Biochemist: A tryptophan sits between a phenylalanine and a tyrosine on one strand of our target, a cupin domain protein from Planctomycetia. The binder is a nanobody, and both chains are numbered sequentially.

Target: MQQNLFGNIPSSLPDELIETLASGDKVRVERIVSQGHHSAEDFWYDQEEAEWVLLLKGNARLVFQDPAEAVELQPGDYVLIAAHRKHRVDWTAPDTQTIWLAVFFRESTDD

Starting nanobody: QVQLVETGGGLVQPGGSLRLSCAASGFTFSKRAMGWARQVPGKGLEWVSYIDPYGSKAYQDSVKGRFTISRDNAKSTVYLQMNSLKPEDTAVYYCATTGGRFVSDGPGTSWGQGTQVTVSS

Co-folded model of the target and the binder:
Amino acid sequence: MQQNLFGNIPSSLPDELIETLASGDKVRVERIVSQGHHSAEDFWYDQEEAEWVLLLKGNARLVFQDPAEAVELQPGDYVLIAAHRKHRVDWTAPDTQTIWLAVFFRESTDD
Amino acid sequence: QVQLVETGGGLVQPGGSLRLSCAASGFTFSKRAMGWARQVPGKGLEWVSYIDPYGSKAYQDSVKGRFTISRDNAKSTVYLQMNSLKPEDTAVYYCATTGGRFVSDGPGTSWGQGTQVTVSS
Repeated sequence: MQQNLFGNIPSSLPDELIETLASGDKVRVERIVSQGHHSAEDFWYDQEEAEWVLLLKGNARLVFQDPAEAVELQPGDYVLIAAHRKHRVDWTAPDTQTIWLAVFFRESTDD
Repeated sequence: QVQLVETGGGLVQPGGSLRLSCAASGFTFSKRAMGWARQVPGKGLEWVSYIDPYGSKAYQDSVKGRFTISRDNAKSTVYLQMNSLKPEDTAVYYCATTGGRFVSDGPGTSWGQGTQVTVSS
């Protein structure tokens, strides 16, 4: 049965809405819905998994360290966040819902 | 009903260590993100650390390398190991849980009552 990433979203979002859409041993697919939610000042994430994230609706800004970089995202934009790459969500649009599709996975090792 | 109870605060000399614990109940601990915030005297509330259900962590720049967050899902407990403590770390430390990718002071965040940490010679 088909599902729609733009459906079944509450009108009130005290936190981001995070929903696991699919998971396996080494991969997790999530829908994330933001509305004005953002990381606290000087608060940096360091993730065990790599994250491929696509913005489907809305607008957001991601900020990275090592090297420092800011990325403005519009619908259709995606970013690959390497494992342990420090980053934060600097801003999400407060007047609309921002809908993300995120894929978390273990990066391949070449040997 | 969500309940968060912090322990482990106290008085310590600069350079010392403390380990904070937060016992959680009233929700599925293994599926929620946990965090620590602090209320510094004369300043606002600031976030210190965060850990999600999948082991992803975040730290305030001022504590990176000195503080370590961890969780024990079997005991429904989150920890903050604080090393190399400085007078600037003096604060009331609050445990929190949230549904989002990061802790916030919005209505979706639940808080403990806090534990005092004092770093003084």

How do they meet?

Structural biologist: The binder's CDR2 loop runs along that strand, around the target's Trp44, while CDR3 reaches toward Glu16 and His37. All structures and outcomes here are computed, and none is measured.

Biochemist: What does tryptophan in place of Tyr59, in CDR2, do?

Structural biologist: It comes out ahead in the prediction and is kept. The backbone hydrogen bond to the target's Trp44 remains, and the larger ring also rests against Asp46, plausibly covering more of the strand.

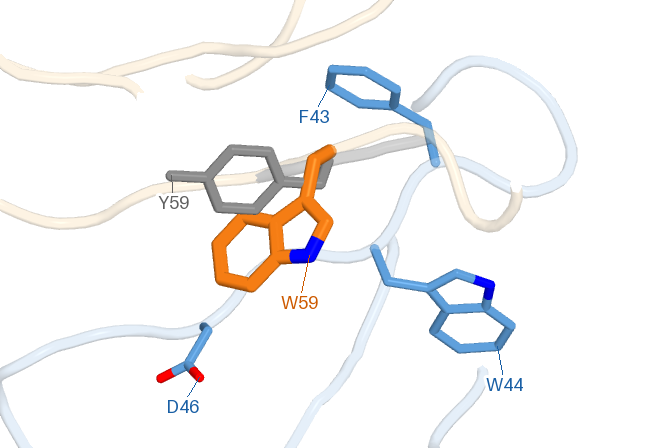
Tryptophan in place of Tyr59 near the target's Phe43, Trp44 and Asp46, with the old side chain gray, the new orange and target residues blue. Throughout, dashed lines are the polar contacts of just the one model drawn; the description keeps to bonds found in a majority of the models.

Biochemist: And asparagine in place of Ser56, in the same loop?

Structural biologist: The prediction puts it ahead, so it joins Trp59 in the running best. Serine touches the target's Gln47 and hydrogen-bonds to the Glu48 backbone. Asparagine adds bonds to Glu49's backbone and side chain, probably because its amide reaches further.

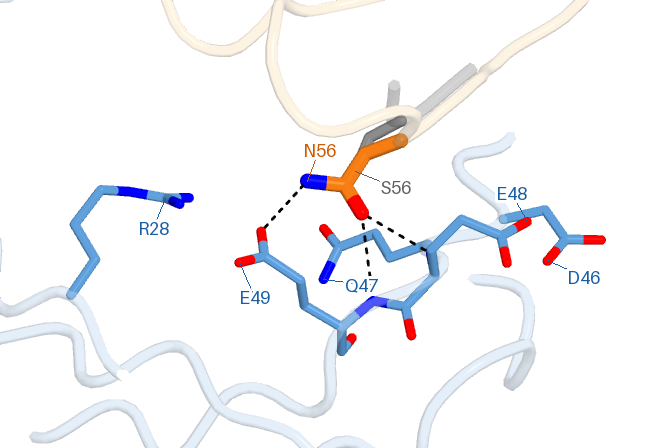
Asparagine in place of Ser56, with the target's Gln47, Glu48 and Glu49.

Biochemist: Next door, tyrosine in place of Lys57?

Structural biologist: That mutant comes out behind in the prediction. Either residue pairs its backbone with the target's Asp46, and the binder's Gly55 even gains a bond to Glu48, so the contacts don't explain it. Lysine's charge may suit this acidic stretch.

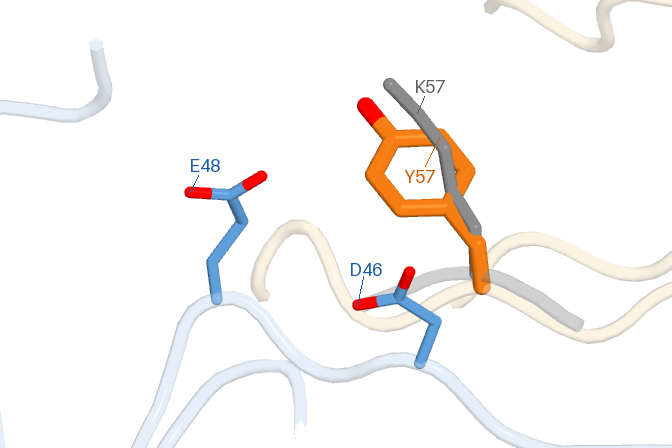
Tyrosine in place of Lys57, with the target's Asp46 and Glu48.

Biochemist: What about going back to tyrosine in place of Trp59?

Structural biologist: It falls behind in the prediction. The bond to the target's Trp44 survives but the Asp46 contact goes, which supports the case for the larger ring.

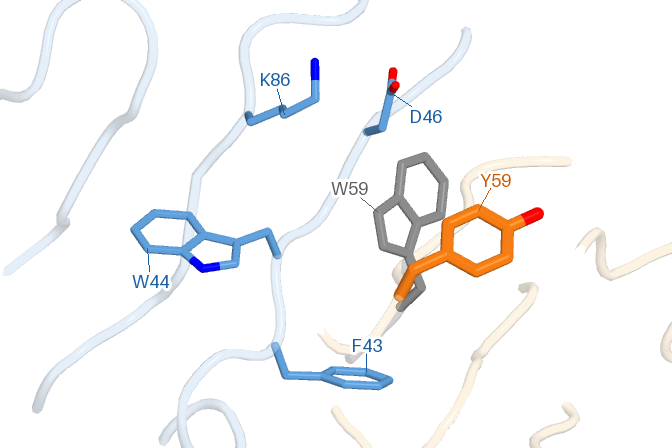
Tyrosine in place of Trp59, with the target's Trp44 and Asp46.

Biochemist: Take histidine in place of Asn56 with, in CDR3, asparagine in place of Arg101 and leucine in place of Phe102.

Structural biologist: Together they come out far behind in the prediction. Histidine loses the bonds to the target's Glu48 and Glu49 backbone. Asparagine gives up arginine's salt bridge to Glu16 and its contact with Ile32. Leucine keeps most of phenylalanine's neighbours, except Ser39. No single mutation can be blamed.

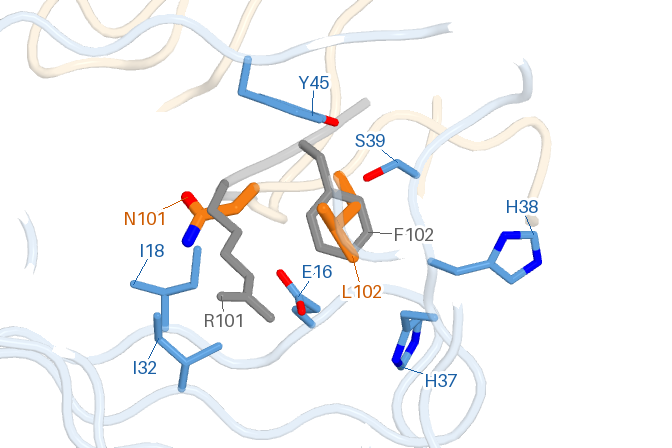
Leucine in place of Phe102 and asparagine in place of Arg101, with the target's Glu16, Ile32, Ser39 and Tyr45.

Biochemist: Leucine in place of Asn56, arginine in place of Gly100 and tyrosine in place of Phe102?

Structural biologist: Far behind, in the prediction. Leucine's side chain cannot hydrogen-bond, and the new CDR3 arginine, like glycine, only grazes the target's Ile18. Tyrosine keeps Glu16 but leaves the pocket formed by His37, His38, Ser39, Tyr45 and Val89. The binder's Arg101 also loses its salt bridge.

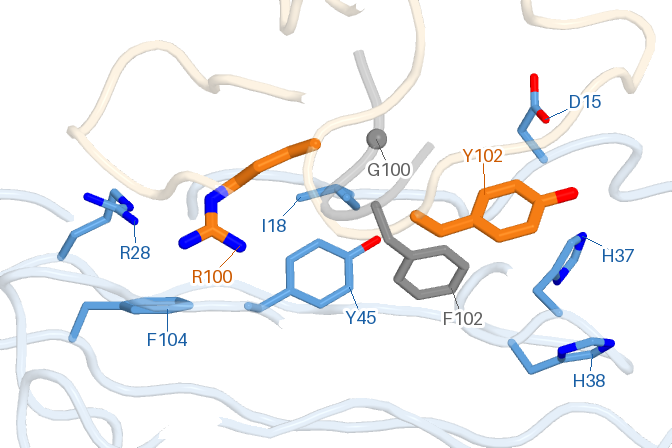
Tyrosine in place of Phe102 and arginine in place of Gly100, with the target's Ile18, His37, His38 and Tyr45.

Biochemist: Back in CDR2, how does lysine in place of Tyr54 fare?

Structural biologist: The prediction leaves it far behind. Tyrosine lies against the target's Arg28 and Glu49. Lysine keeps only Arg28, a probably unwelcome like charge, and the binder's Asn56 loses its bond to the Glu49 backbone.

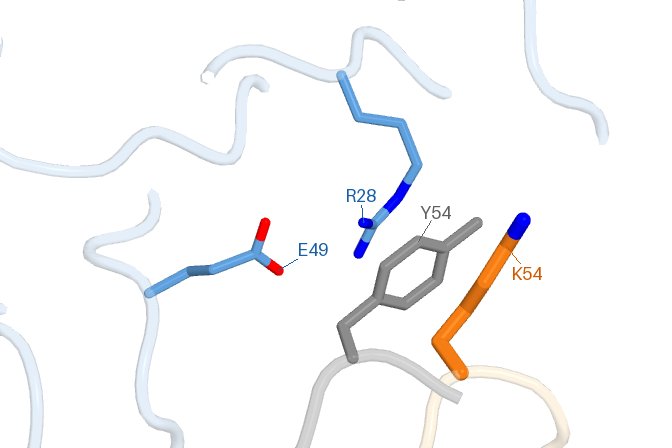
Lysine in place of Tyr54, with the target's Arg28 and Glu49.

Biochemist: And phenylalanine in place of Tyr54?

Structural biologist: Behind in the prediction, though less so than lysine. The ring still meets the target's Arg28, and a backbone bond to Arg106 appears, but the Glu49 contact goes. The hydroxyl apparently contributes.

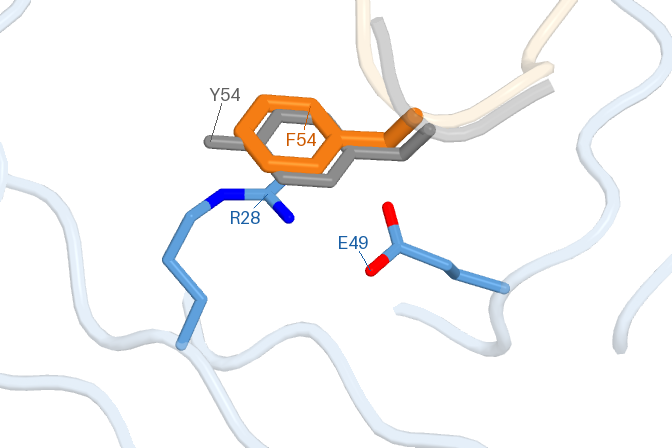
Phenylalanine in place of Tyr54, with the target's Arg28 and Glu49.

Biochemist: In CDR3, asparagine in place of Ser104?

Structural biologist: It comes out level in the prediction, so serine stays. Serine's hydrogen bond to the target's Asp15 gives way to a faint touch on His37 and His38, suggesting that the bond is dispensable.

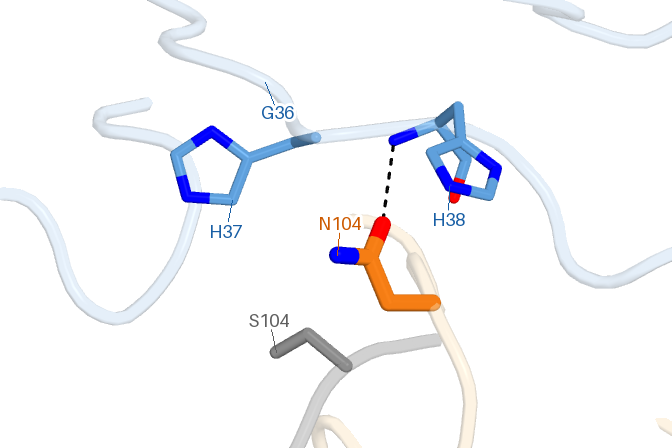
Asparagine in place of Ser104, the old binder laid onto the new pose, with the target's Gly36, His37 and His38.

Biochemist: Suppose we have valine in place of Tyr54, proline in place of Ala58 and serine in place of Arg101.

Structural biologist: That mutant lands far behind in the prediction, with no reliable placement to give new contacts. It removes the ring beside the target's Arg28 and the charge facing Glu16. Proline, replacing a CDR2 alanine that sits against Phe43 and Tyr45, might also distort the strand pairing.

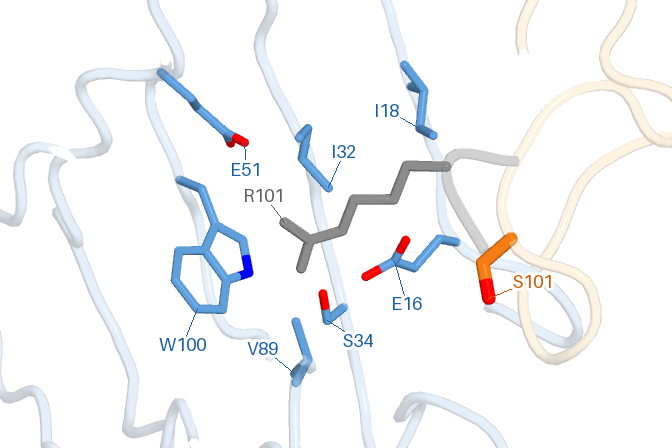
Serine in place of Arg101, the mutant laid onto the earlier design's pose, with the target's Glu16, Ile18 and Ile32.

Biochemist: What of arginine in place of Tyr54?

Structural biologist: It too comes out far behind in the prediction. Like lysine, it drops the target's Glu49 and brings positive charge up to Arg28, where repulsion is likely.

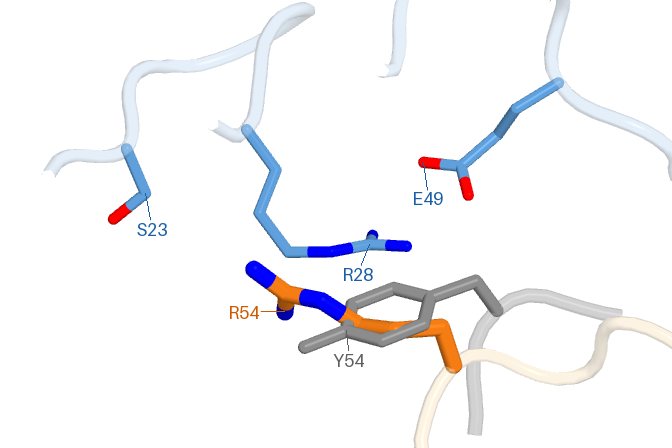
Arginine in place of Tyr54, with the target's Arg28 and Glu49.

Biochemist: Proline in place of Ala58, leucine in place of Phe102 and phenylalanine in place of Val103?

Structural biologist: The prediction has them far behind, and the binder's position is uncertain. Ala58 and CDR3's Val103 both touch the target's Phe43, and Ala58 and Phe102 both touch Tyr45, so reshaping all three may spoil the fit around those rings.

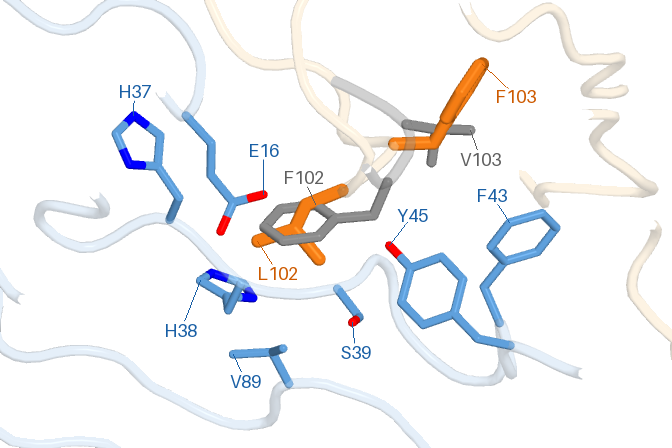
Leucine in place of Phe102 and phenylalanine in place of Val103, with the target's His37, Phe43, Tyr45 and Val89.

Biochemist: Now phenylalanine in place of Tyr54, glutamine in place of Asn56 and tyrosine in place of Trp59.

Structural biologist: These finish far behind in the prediction. Both ring swaps already trail on their own, and glutamine bonds to the target's Glu49 side chain but misses the backbone. The binder's Lys57, Tyr59 and Asp61 lose their backbone bonds to Asp46, Trp44 and Asp42, which new salt bridges apparently cannot offset.

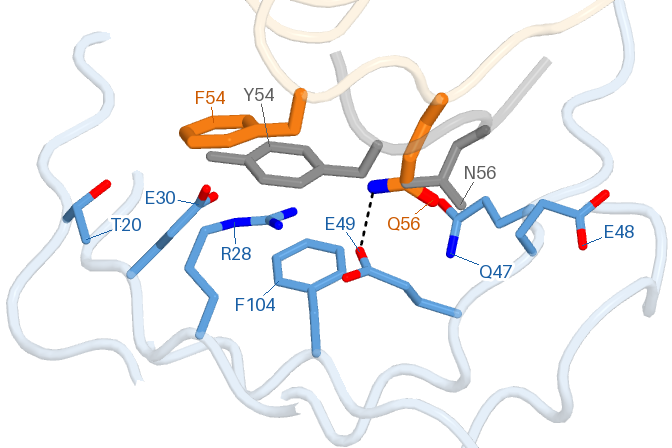
Glutamine in place of Asn56 and phenylalanine in place of Tyr54, with the target's Arg28, Gln47, Glu48 and Glu49.

Biochemist: And glutamate in place of Tyr54?

Structural biologist: Also far behind in the prediction. It forms a salt bridge with the target's Arg28 but sits near the negative Glu49. With opposite charges flanking it, this position seems to suit a neutral ring better than either charge.

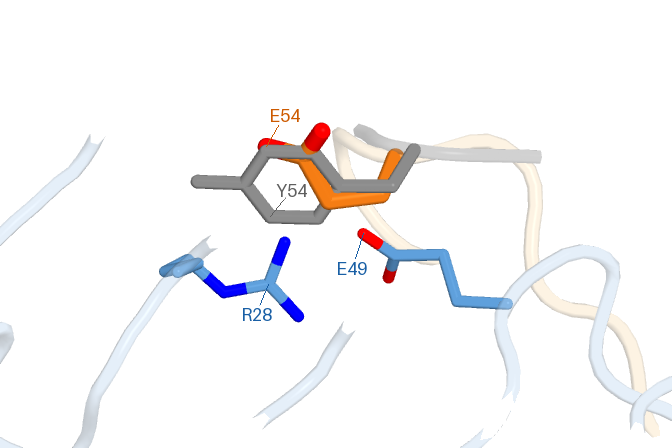
Glutamate in place of Tyr54, with the target's Arg28 and Glu49.

Biochemist: How about glycine in place of Ser104?

Structural biologist: The prediction shows a tie, and the running best stands. Glycine makes no lasting contact with the target, so serine's bond to Asp15 again looks optional.

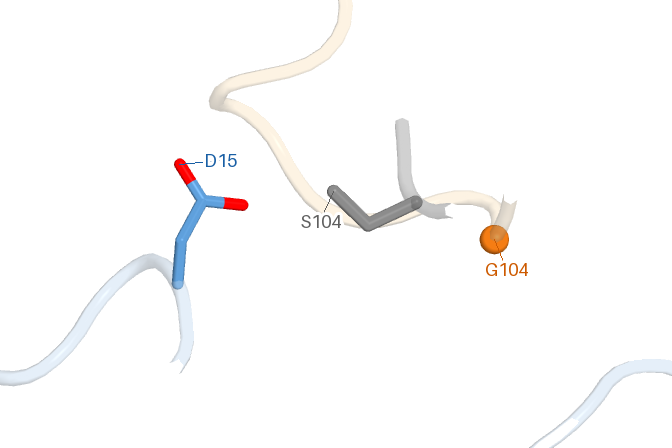
Glycine in place of Ser104, with the target's Asp15.

Biochemist: Tyrosine in place of Asn56, lysine in place of Phe102 and serine in place of Val103?

Structural biologist: They come out far behind in the prediction, without a trustworthy docking arrangement. Losing the amide beside the target's Glu49 could hurt, as could putting polar groups where greasy ones meet Phe43, Tyr45 and Val89.

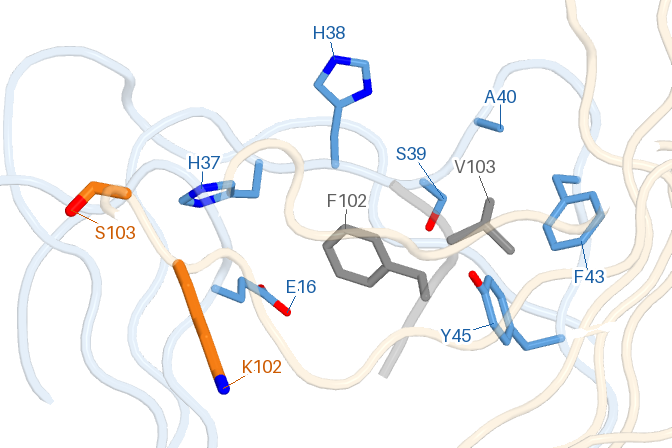
Lysine in place of Phe102 and serine in place of Val103, the mutant laid onto the earlier design's pose, with the target's Phe43 and Tyr45.

Biochemist: What does leucine in place of Ala58 do alone?

Structural biologist: It drops far behind in the prediction, and the binder cannot be placed with confidence. Alanine's methyl nestles against the target's Phe43 and Tyr45, and I infer there is little room for more.

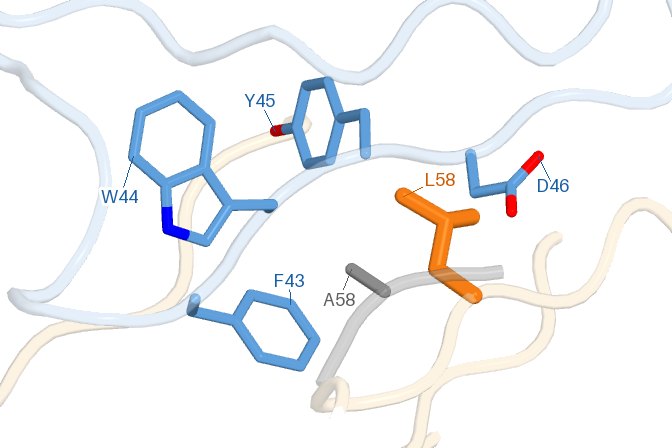
Leucine in place of Ala58, with the target's Phe43, Trp44, Tyr45 and Asp46.

Biochemist: Consider isoleucine in place of Tyr50 in CDR2, with tyrosine in place of Phe102 and asparagine in place of Gly106 in CDR3.

Structural biologist: The set comes out far behind in the prediction. Isoleucine keeps the target's Phe43 but loses Tyr45. The new tyrosine hydrogen-bonds to Gln47, Glu51 and His87, and asparagine turns a faint Asp15 contact into a bond, yet the binder's Arg101 loses its Glu16 salt bridge. Extra hydrogen bonds need not mean tighter predicted binding.

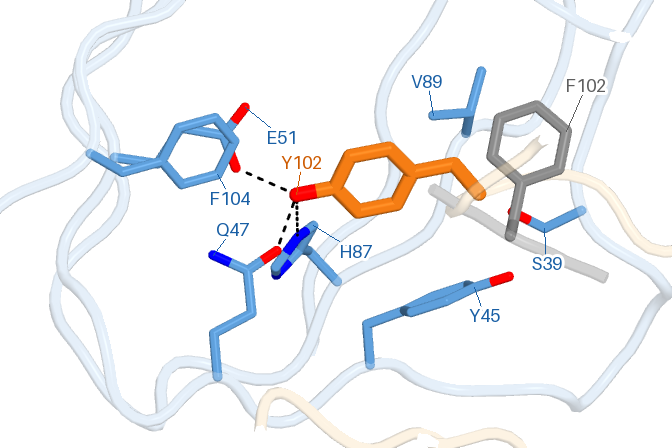
Tyrosine in place of Phe102, with the target's Tyr45, Gln47, Glu51 and His87.

Biochemist: And, all in CDR3, serine in place of Gly99, arginine in place of Pro107 and histidine in place of Thr109?

Structural biologist: This mutant comes out ahead in the prediction and becomes the running best. Histidine hydrogen-bonds to the target's Asp15, where threonine had no steady partner. Serine, like glycine, makes only glancing contacts, and arginine trades proline's contact with Pro14 for light touches there and around Gly36. The binder's Thr98 gains a bond to Asp15, while Arg101 moves from Ile18 and Ile32 to Tyr45. Polar partners for Asp15 may help, but no mutation is isolated.

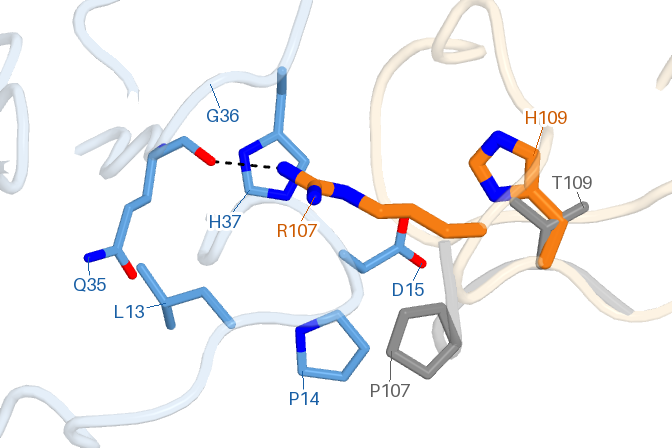
Arginine in place of Pro107 and histidine in place of Thr109, the old binder laid onto the new pose, with the target's Pro14, Asp15 and Gly36.

Biochemist: Which design is best overall?

Structural biologist: That one, carrying Asn56, Trp59, Ser99, Arg107 and His109. It comes out far ahead of the start in the prediction, with a confidently modelled interface.

Its sequence: QVQLVETGGGLVQPGGSLRLSCAASGFTFSKRAMGWARQVPGKGLEWVSYIDPYGNKAWQDSVKGRFTISRDNAKSTVYLQMNSLKPEDTAVYYCATTSGRFVSDGRGHSWGQGTQVTVSS

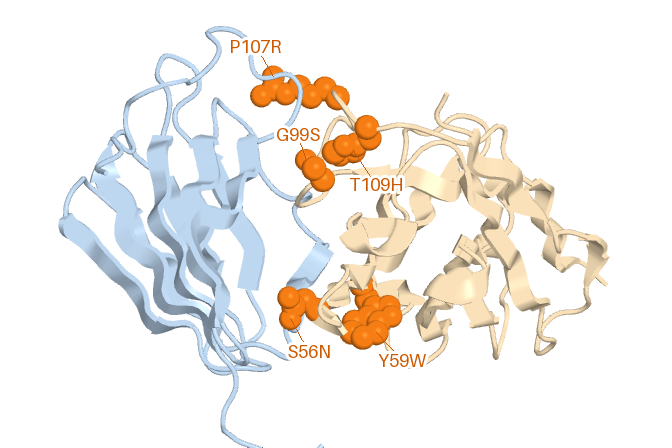
The whole final complex, target pale blue and binder pale orange, with side chains that differ from the start as orange spheres.

Biochemist: So what does this target want from a binder?

Structural biologist: The predictions favor backbone pairing of binder positions 57, 59 and 61 with the target's Asp46, Trp44 and Asp42. Along that stretch they prefer lysine at 57, a small alanine at 58 and tryptophan at 59. They also favor a short amide at 56 for the target's Glu48 and Glu49, and tyrosine at 54 between Arg28 and Glu49.

Less certainly, since these change only in combination, they favor the binder's Tyr50 and Phe102 against the target's Phe43 and Tyr45, Arg101 facing Glu16, and hydrogen-bonding partners for Asp15. Binder position 104 tolerates serine, asparagine or glycine. The predictions argue against charge at 54, bulk at 58 and combinations that break the backbone pairing.